# Side chains at the interface of a minibinder and an Aeromonas replication protein

The starting design was a 66-residue, four-helix minibinder set against a largely helical surface of a replication protein from Aeromonas. The target sequence may represent just one domain of that protein.

Target: MTRFCEDYTEWKAATFIYYDEMARELKRQDIVRLKDRLRKQLDRAGVKDIVIGFFEVDYQSEYQRWMPHFHLLVRCKDSHSPQWERLRKVFANQSPPINVNVRKRRPVLFQKFKDPLQQIAYICKFMWQRVEARYNEEGNRLTKKYRLSNGKFVDSLLMLDSLKLADLEFMYEVRQYGATLQESVRGKR

Starting binder: QMSVEELADEILDALIESGEFKKLFGPDPDDETEERALSFIRSMLSQMSPIMRDFVESLLRAYLER

Predicted structure:
């Protein structure tokens, strides 16, 4: 079986932020729709690189809204290819419901792929924050904690409570590059 | 291919040896903290799709083979 990460030097970390999807309430179907939106934008831009990671939400106290974003790993040699520059342009032209200068915020951000273990630690971090939010000593202060803590992704999962962790997964072009994988990514169900 | 139990054990050991554990689960590990962290990692891996779990295993193997 061929391993995904045998040559991890070809991978980059990326964050894609949907400022125009910031909302006071974020429902389950919004996550499904946002995953579909990203897939279509990648397709339209002509991106053929493997993209894998998780959907996340973060509460922005400045805007009093939940901000959807994706934390992703991308297998690509050039994050400034014409395809990726087309995607950056699309994201830079977002029209958020709040006066936010999207062009200065870099809604598509690629970063150096760190040590493979640090990527595992990052996945553990957002999952661990979900557990801590459930065992909060303050009890009835979940809403206040959502506004103040770095654990807002975990708190948003509690707010959306019927979502399975697998529903937050995002995969793009995985079947084409993972010839030995046991199952393909399925569309919306 | 590793079982969820094997993968969780190896991830925990790597996180402790690398110094990443204290960033996630608090300062110096003790037996109770390690047991809770292990239980959490098992739960996390069990909830992942098979494809995502295989990806995480690939990351671990890349780390261990350095």

All structures and binding outcomes here were predicted from models of the complex, and none was measured.

Binder helix 1 laid I11, A14 and L15 along target L117, I120 and A121. Helices 2 and 3 used L24, F25, F40 and M44 to cover the target stretch from I123 to V131. In the next loop, binder S49 hydrogen-bonded to target E169. Helix 4 set M52, F55 and L59 into a hydrophobic patch that included target F4, W11, F54 and F113, while Y63 rested on target L117.

Each mutant was made from, and compared with, the template: the best design up to that point.

## Q1T + E57P

Neither Q1, at the binder's N-terminus, nor E57, in helix 4, had a steady target contact. Predicted affinity fell sharply when they became threonine and proline, and the mutant could not be placed reliably on the target. Proline lacks the backbone NH that a helix needs, so it may have disrupted helix 4 and the contacts along it.

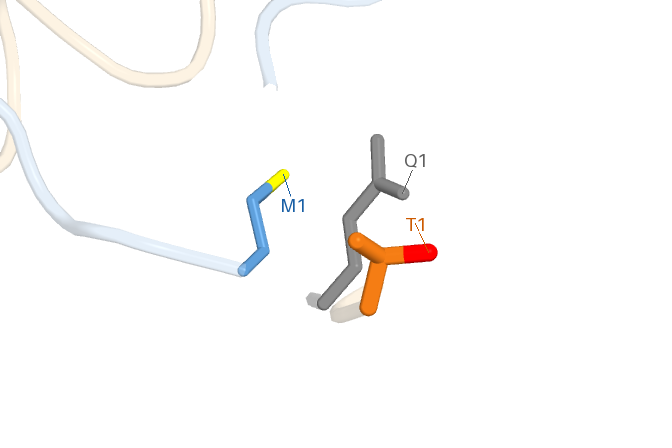
Q1T near target M1, with the mutant laid onto the earlier pose, the old side chain gray, the new one orange and target residues blue. Only one of the repeated predictions is pictured each time, with dashes for its possible hydrogen bonds; some don't hold up in repeat predictions, and the text doesn't count them.

## F25L + M48R

In helix 2, binder F25 lay against target W128, while loop residue M48 grazed target F54, I123 and E169. The pair of changes was predicted to weaken binding.

L25 found no steady partner. R48 formed a salt bridge with target E169 and a hydrogen bond to the backbone of target I123, but binder M52 lost target I52, F54 and M171. The new polar bonds apparently did not make up for the lost packing.

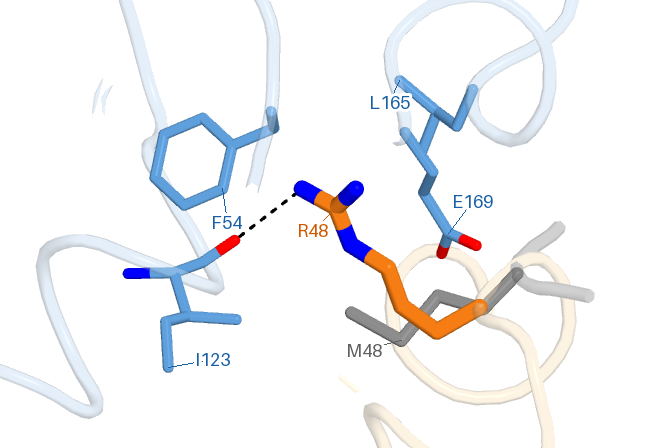
M48R with target F54, I123, L165 and E169.

## Q1S

Binder Q1, which had no lasting hold on the target, became serine. This was predicted to be harmless. S1 was just as unattached, and such tolerance suggested that proline had been the greater problem in Q1T + E57P.

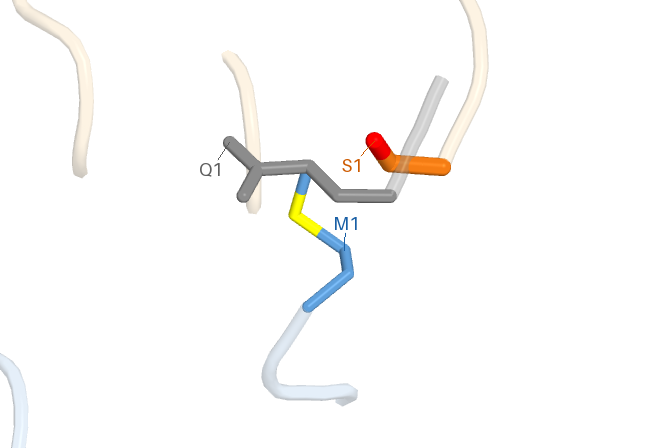
Q1S beside target M1.

## M52L + R66V

Binder M52 reached from helix 4 to target I52, F54, E169 and M171, and the C-terminal R66 made a salt bridge with target D115. This mutant ranked worse.

L52 kept only target F54, and V66 had no steady contact. Leucine is as hydrophobic as methionine but branched and shorter, which may have limited its reach. The lost salt bridge could also have contributed.

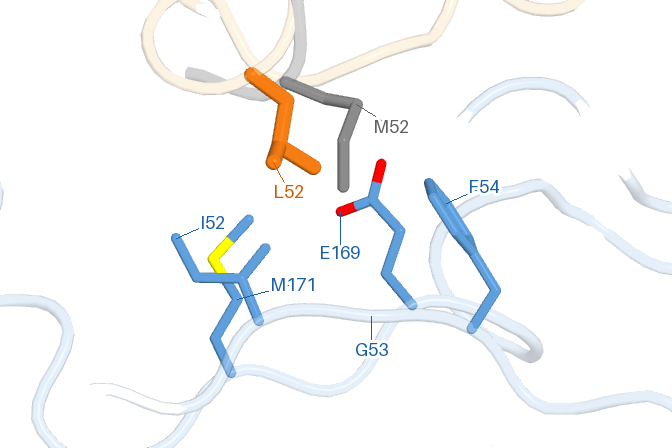
M52L among target I52, G53, F54, E169 and M171.

## Q47L + M52I

Binder Q47, in helix 3, leaned on target L165, and M52 occupied the site around target I52 and F54. Leucine and isoleucine in their places lowered predicted affinity.

The binder shifted. L47 still met target L165, and the new isoleucine retained target F54, E169 and M171 but missed target I52. Branching close to the backbone may have suited this site less well than a flexible methionine, although neither change was tested alone.

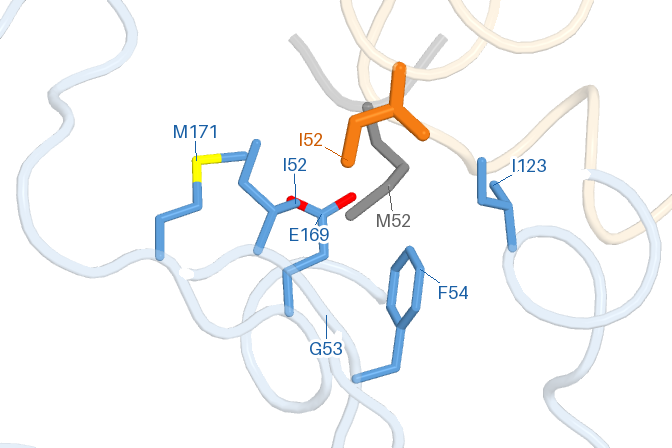
M52I with target I52, G53, F54, I123, E169 and M171.

## L15R + L24Y

Binder L15, in helix 1, covered target L117 and A121, and L24, in helix 2, met target C124 and K125. Together the changes were predicted to be harmful.

R15 moved to target K125 and hydrogen-bonded to its backbone, while Y24 lay on target M127 and Q129. Binder I11 lost target I120. Both replacements were larger and more polar than leucine, and probably could not settle on the same nonpolar surface.

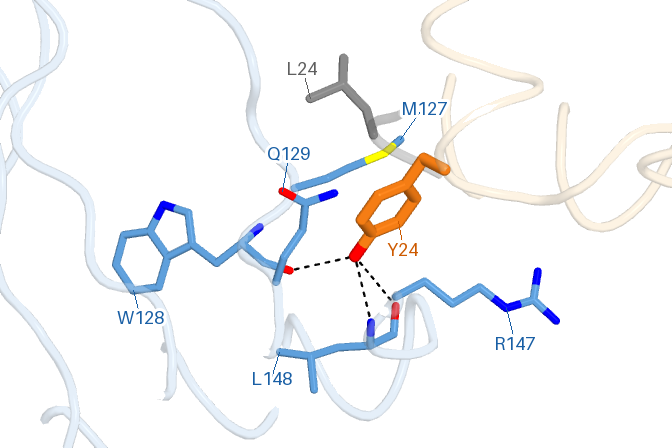
L24Y near target M127, W128 and Q129, with the old binder laid onto the new pose.

## L24V

Here binder L24, on target C124 and K125, was shortened to valine. The change was predicted to strengthen binding, and this mutant became the template.

V24 kept both partners and added target A121. A smaller side chain can gain a contact if it lets two surfaces nest more closely, which may have happened here.

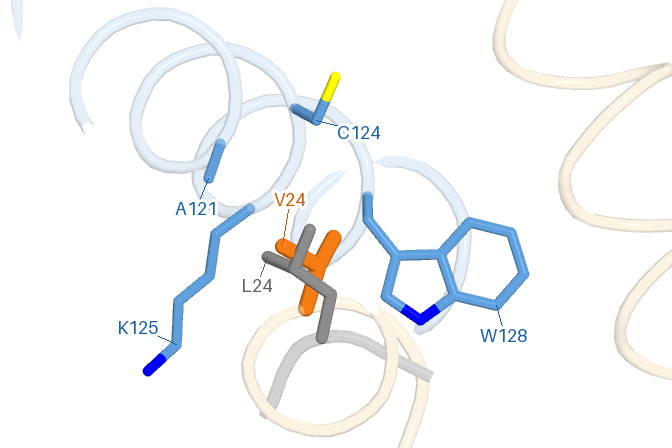
L24V with target A121, C124, K125 and W128.

## V24Y

Tyrosine next replaced binder V24, which sat against target A121, C124 and K125. Predicted affinity dropped.

Y24 touched only target A121, and the pose moved. Binder L15 and E20 lost target A121, and F25 lost target W128. With valine ahead of leucine and both tyrosine mutants behind their templates, the likeliest explanation was limited room at position 24.

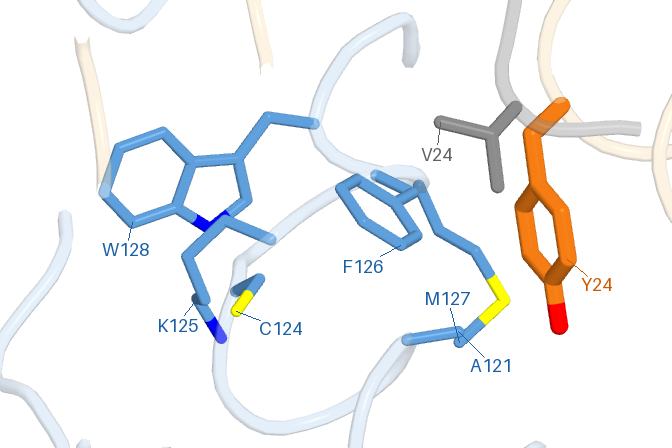
V24Y beside target A121 and the stretch from C124 to W128.

## F25Y

This change added a hydroxyl to binder F25, the ring resting on target W128. It was predicted to be very harmful.

Y25 lay on target F126 instead, and binder V24 lost target A121 and C124. The hydroxyl may have been hard to accommodate in the original arrangement, displacing the ring and its neighbors. Being aromatic was not sufficient here.

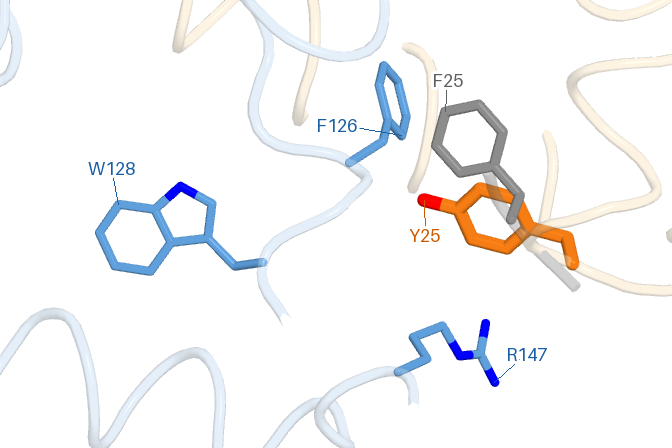
F25Y with target F126, W128 and R147.

## M52T + L59W

Both changes fell in helix 4. Binder M52 contacted target I52, G53, F54, E169 and M171, and L59 fitted among target C5, F113, P116 and I120. The mutant ranked far worse and yielded no trustworthy bound structure.

Threonine could have underfilled one hydrophobic site while tryptophan crowded the other, but their effects could not be separated.

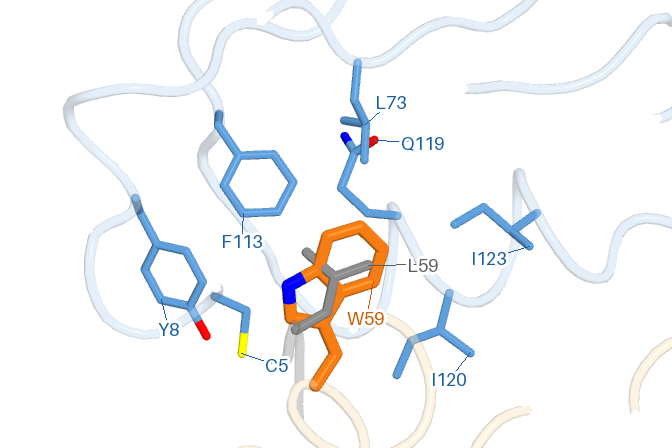
L59W amid target C5, Y8, L73, F113, Q119, I120 and I123.

## F25M + R36Q

Binder F25 and R36 both lay against target W128, and R36, from helix 3, also formed a salt bridge with target E132. Predicted affinity fell steeply with this pair.

M25 still reached target W128, but Q36 had no steady contact, and binder V24 slipped off target A121 and C124. Losing a flat ring and a charge pair together probably loosened this end of the interface.

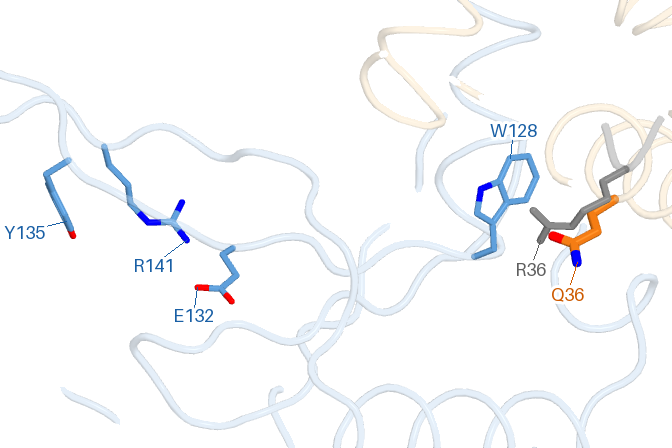
R36Q with target W128, E132, Y135 and R141.

## F25V + M44D

Valine replaced binder F25, the partner of target W128, and aspartate replaced M44, which extended from helix 3 to target C124 and M127. The combination was predicted to weaken binding greatly.

In a shifted pose, V25 only brushed target R147 and D44 lay by target L165. Valine was probably too short to do the ring's job, and a carboxylate is costly to bury on a nonpolar surface. Either could have driven the loss.

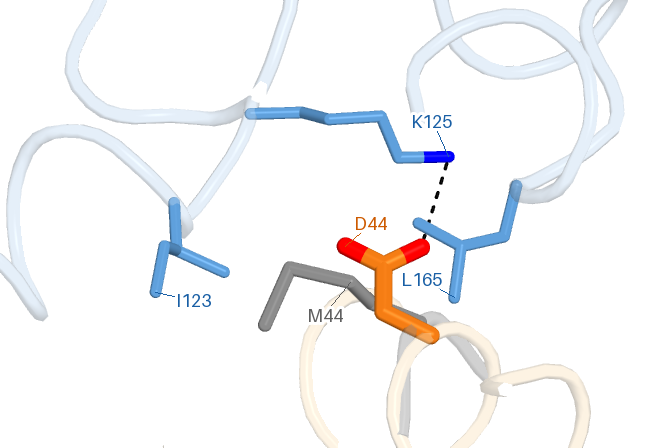
M44D near target I123, K125 and L165, with the old binder laid onto the new pose.

## I51E

Binder I51, early in helix 4, touched target F4, M171 and V174. Glutamate there left predicted affinity about the same.

E51 kept only target M171. Such tolerance of a charge suggested a position at the rim, where the carboxylate could remain in water.

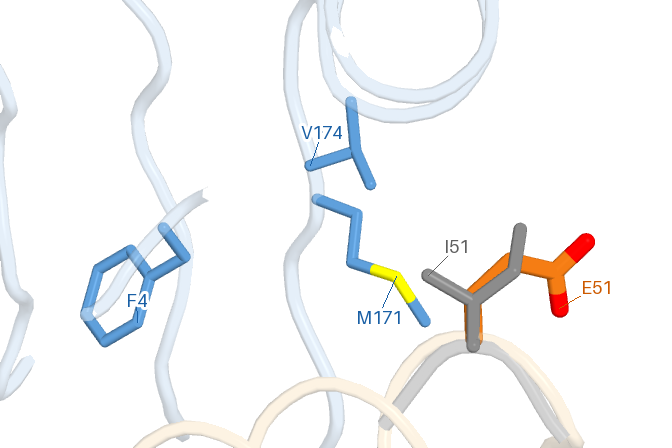
I51E with target F4, M171 and V174.

## Q47N

Binder Q47, next to target L165, was shortened by one carbon. The mutant ranked about level with the template. N47 preserved the contact, so the extra length seemed unnecessary.

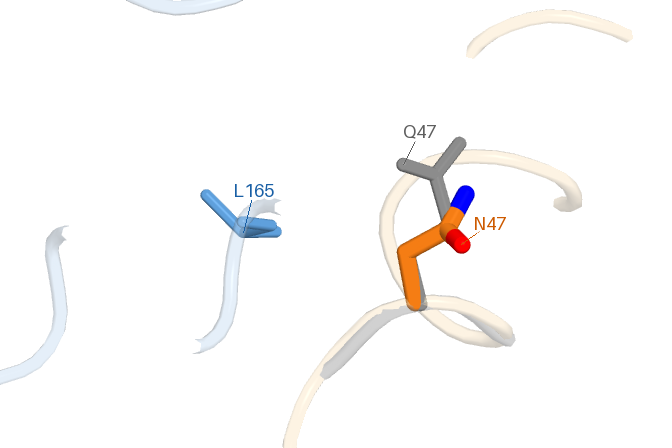
Q47N beside target L165.

## S18R + E20K

Binder S18, in helix 1, skimmed target L117, and E20, in helix 2, rested on target A121. Making both basic was predicted to be helpful, and this mutant, which retained V24, became the template.

R18 packed against target L117. K20 did too, while forming a salt bridge with target D115 and a hydrogen bond with target Q118. Binder F25 also gained a backbone hydrogen bond to target W128. Long basic side chains plausibly suited this spot because their stems could cover a leucine while their tips reached polar groups or water. Neither change could be credited alone.

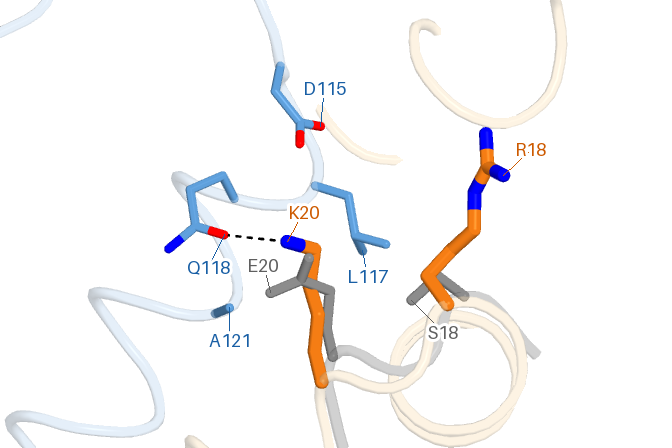
S18R and E20K with target D115, L117, Q118 and A121.

## I51V

In this template, binder I51 contacted target M171 and V174. Trimming it to valine was predicted to be harmless. V51 retained target M171 and lost V174, consistent with the undemanding position that glutamate had suggested.

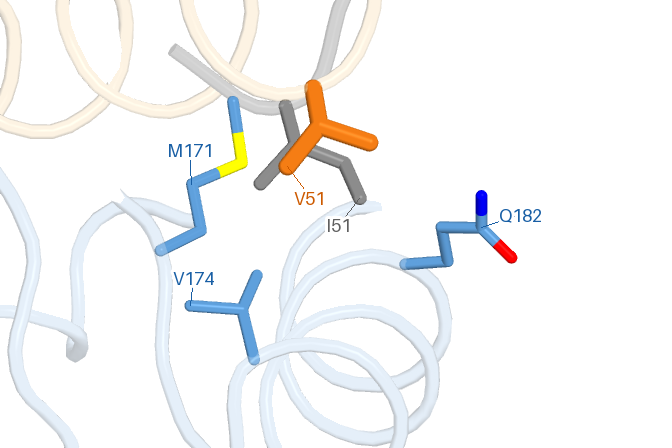
I51V with target M171, V174 and Q182.

## Y63L

Leucine replaced binder Y63, which sat on target L117 near the end of helix 4. The mutant ranked much worse.

L63 touched both target P116 and L117, but the binder moved: K20 lost its hydrogen bond to target Q118, and F25 came away from target W128 altogether. The tyrosine may have helped set the binder's orientation, though the local contacts did not explain so large a loss.

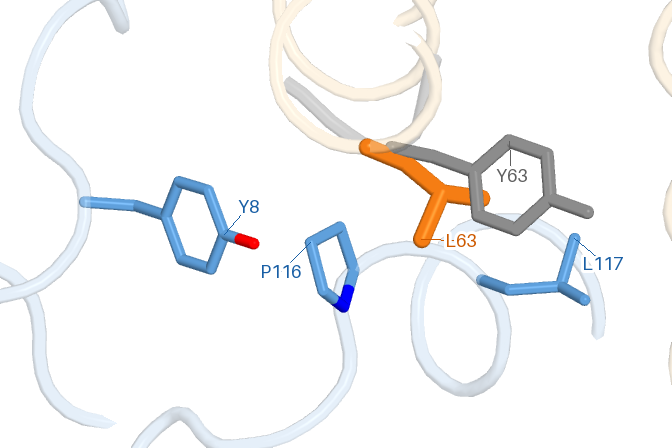
Y63L with target Y8, P116 and L117.

## M48A + R66M

Binder M48 now lay on target L165, and R66 made only glancing contact with target Y8. Predicted affinity declined with these changes.

A48 still touched target L165 and M66 picked up target P116. Farther away, binder F25 lost target W128 and F40 lost target V131. The contacts did not reveal how either change caused this.

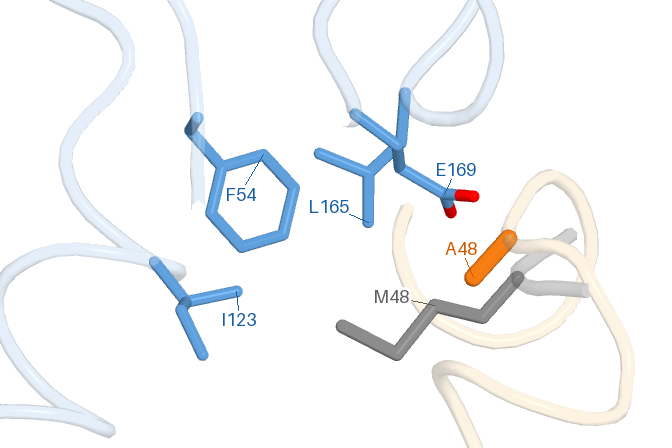
M48A with target F54, I123, L165 and E169.

## The resulting design

The best design overall was S18R + E20K + L24V. It ranked far better than the start, and its interface was modeled with confidence.

Final binder: QMSVEELADEILDALIERGKFKKVFGPDPDDETEERALSFIRSMLSQMSPIMRDFVESLLRAYLER

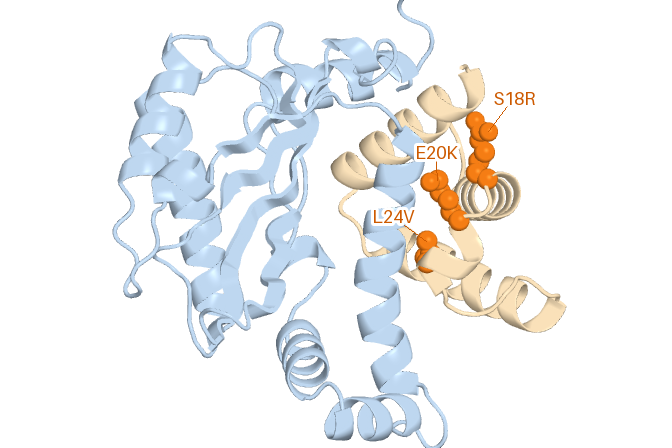
The final complex, with the target pale blue, the binder pale orange and the side chains that differ from the start as orange spheres.

## What this target wanted from a binder

Along the target stretch from D115 to E132, the predictions favored a compact valine at binder position 24, phenylalanine at 25 against target W128, and tyrosine at 63 against target L117. They also favored long basic side chains at 18 and 20, as a pair, beside target D115, L117 and Q118.

Much of the remaining interface was carried by hydrophobic binder residues L15, M44, M52 and L59, along with R36 and its salt bridge to target E132. The predictions favored keeping these, as well as M48 and R66, though each was changed only in combination. Binder F40, F55 and the hydrogen-bonding S49 also made contacts in the final model but were never varied. Positions 1, 47 and 51 tolerated the single changes tried.

The predictions disfavored tyrosine at 24 or 25 and leucine at 63. Less directly, they argued against proline within helix 4, charge at 15 or 44, and branched side chains at 52. New contacts were generally a poor trade when they came with the loss of packing elsewhere, especially around target C124 and W128.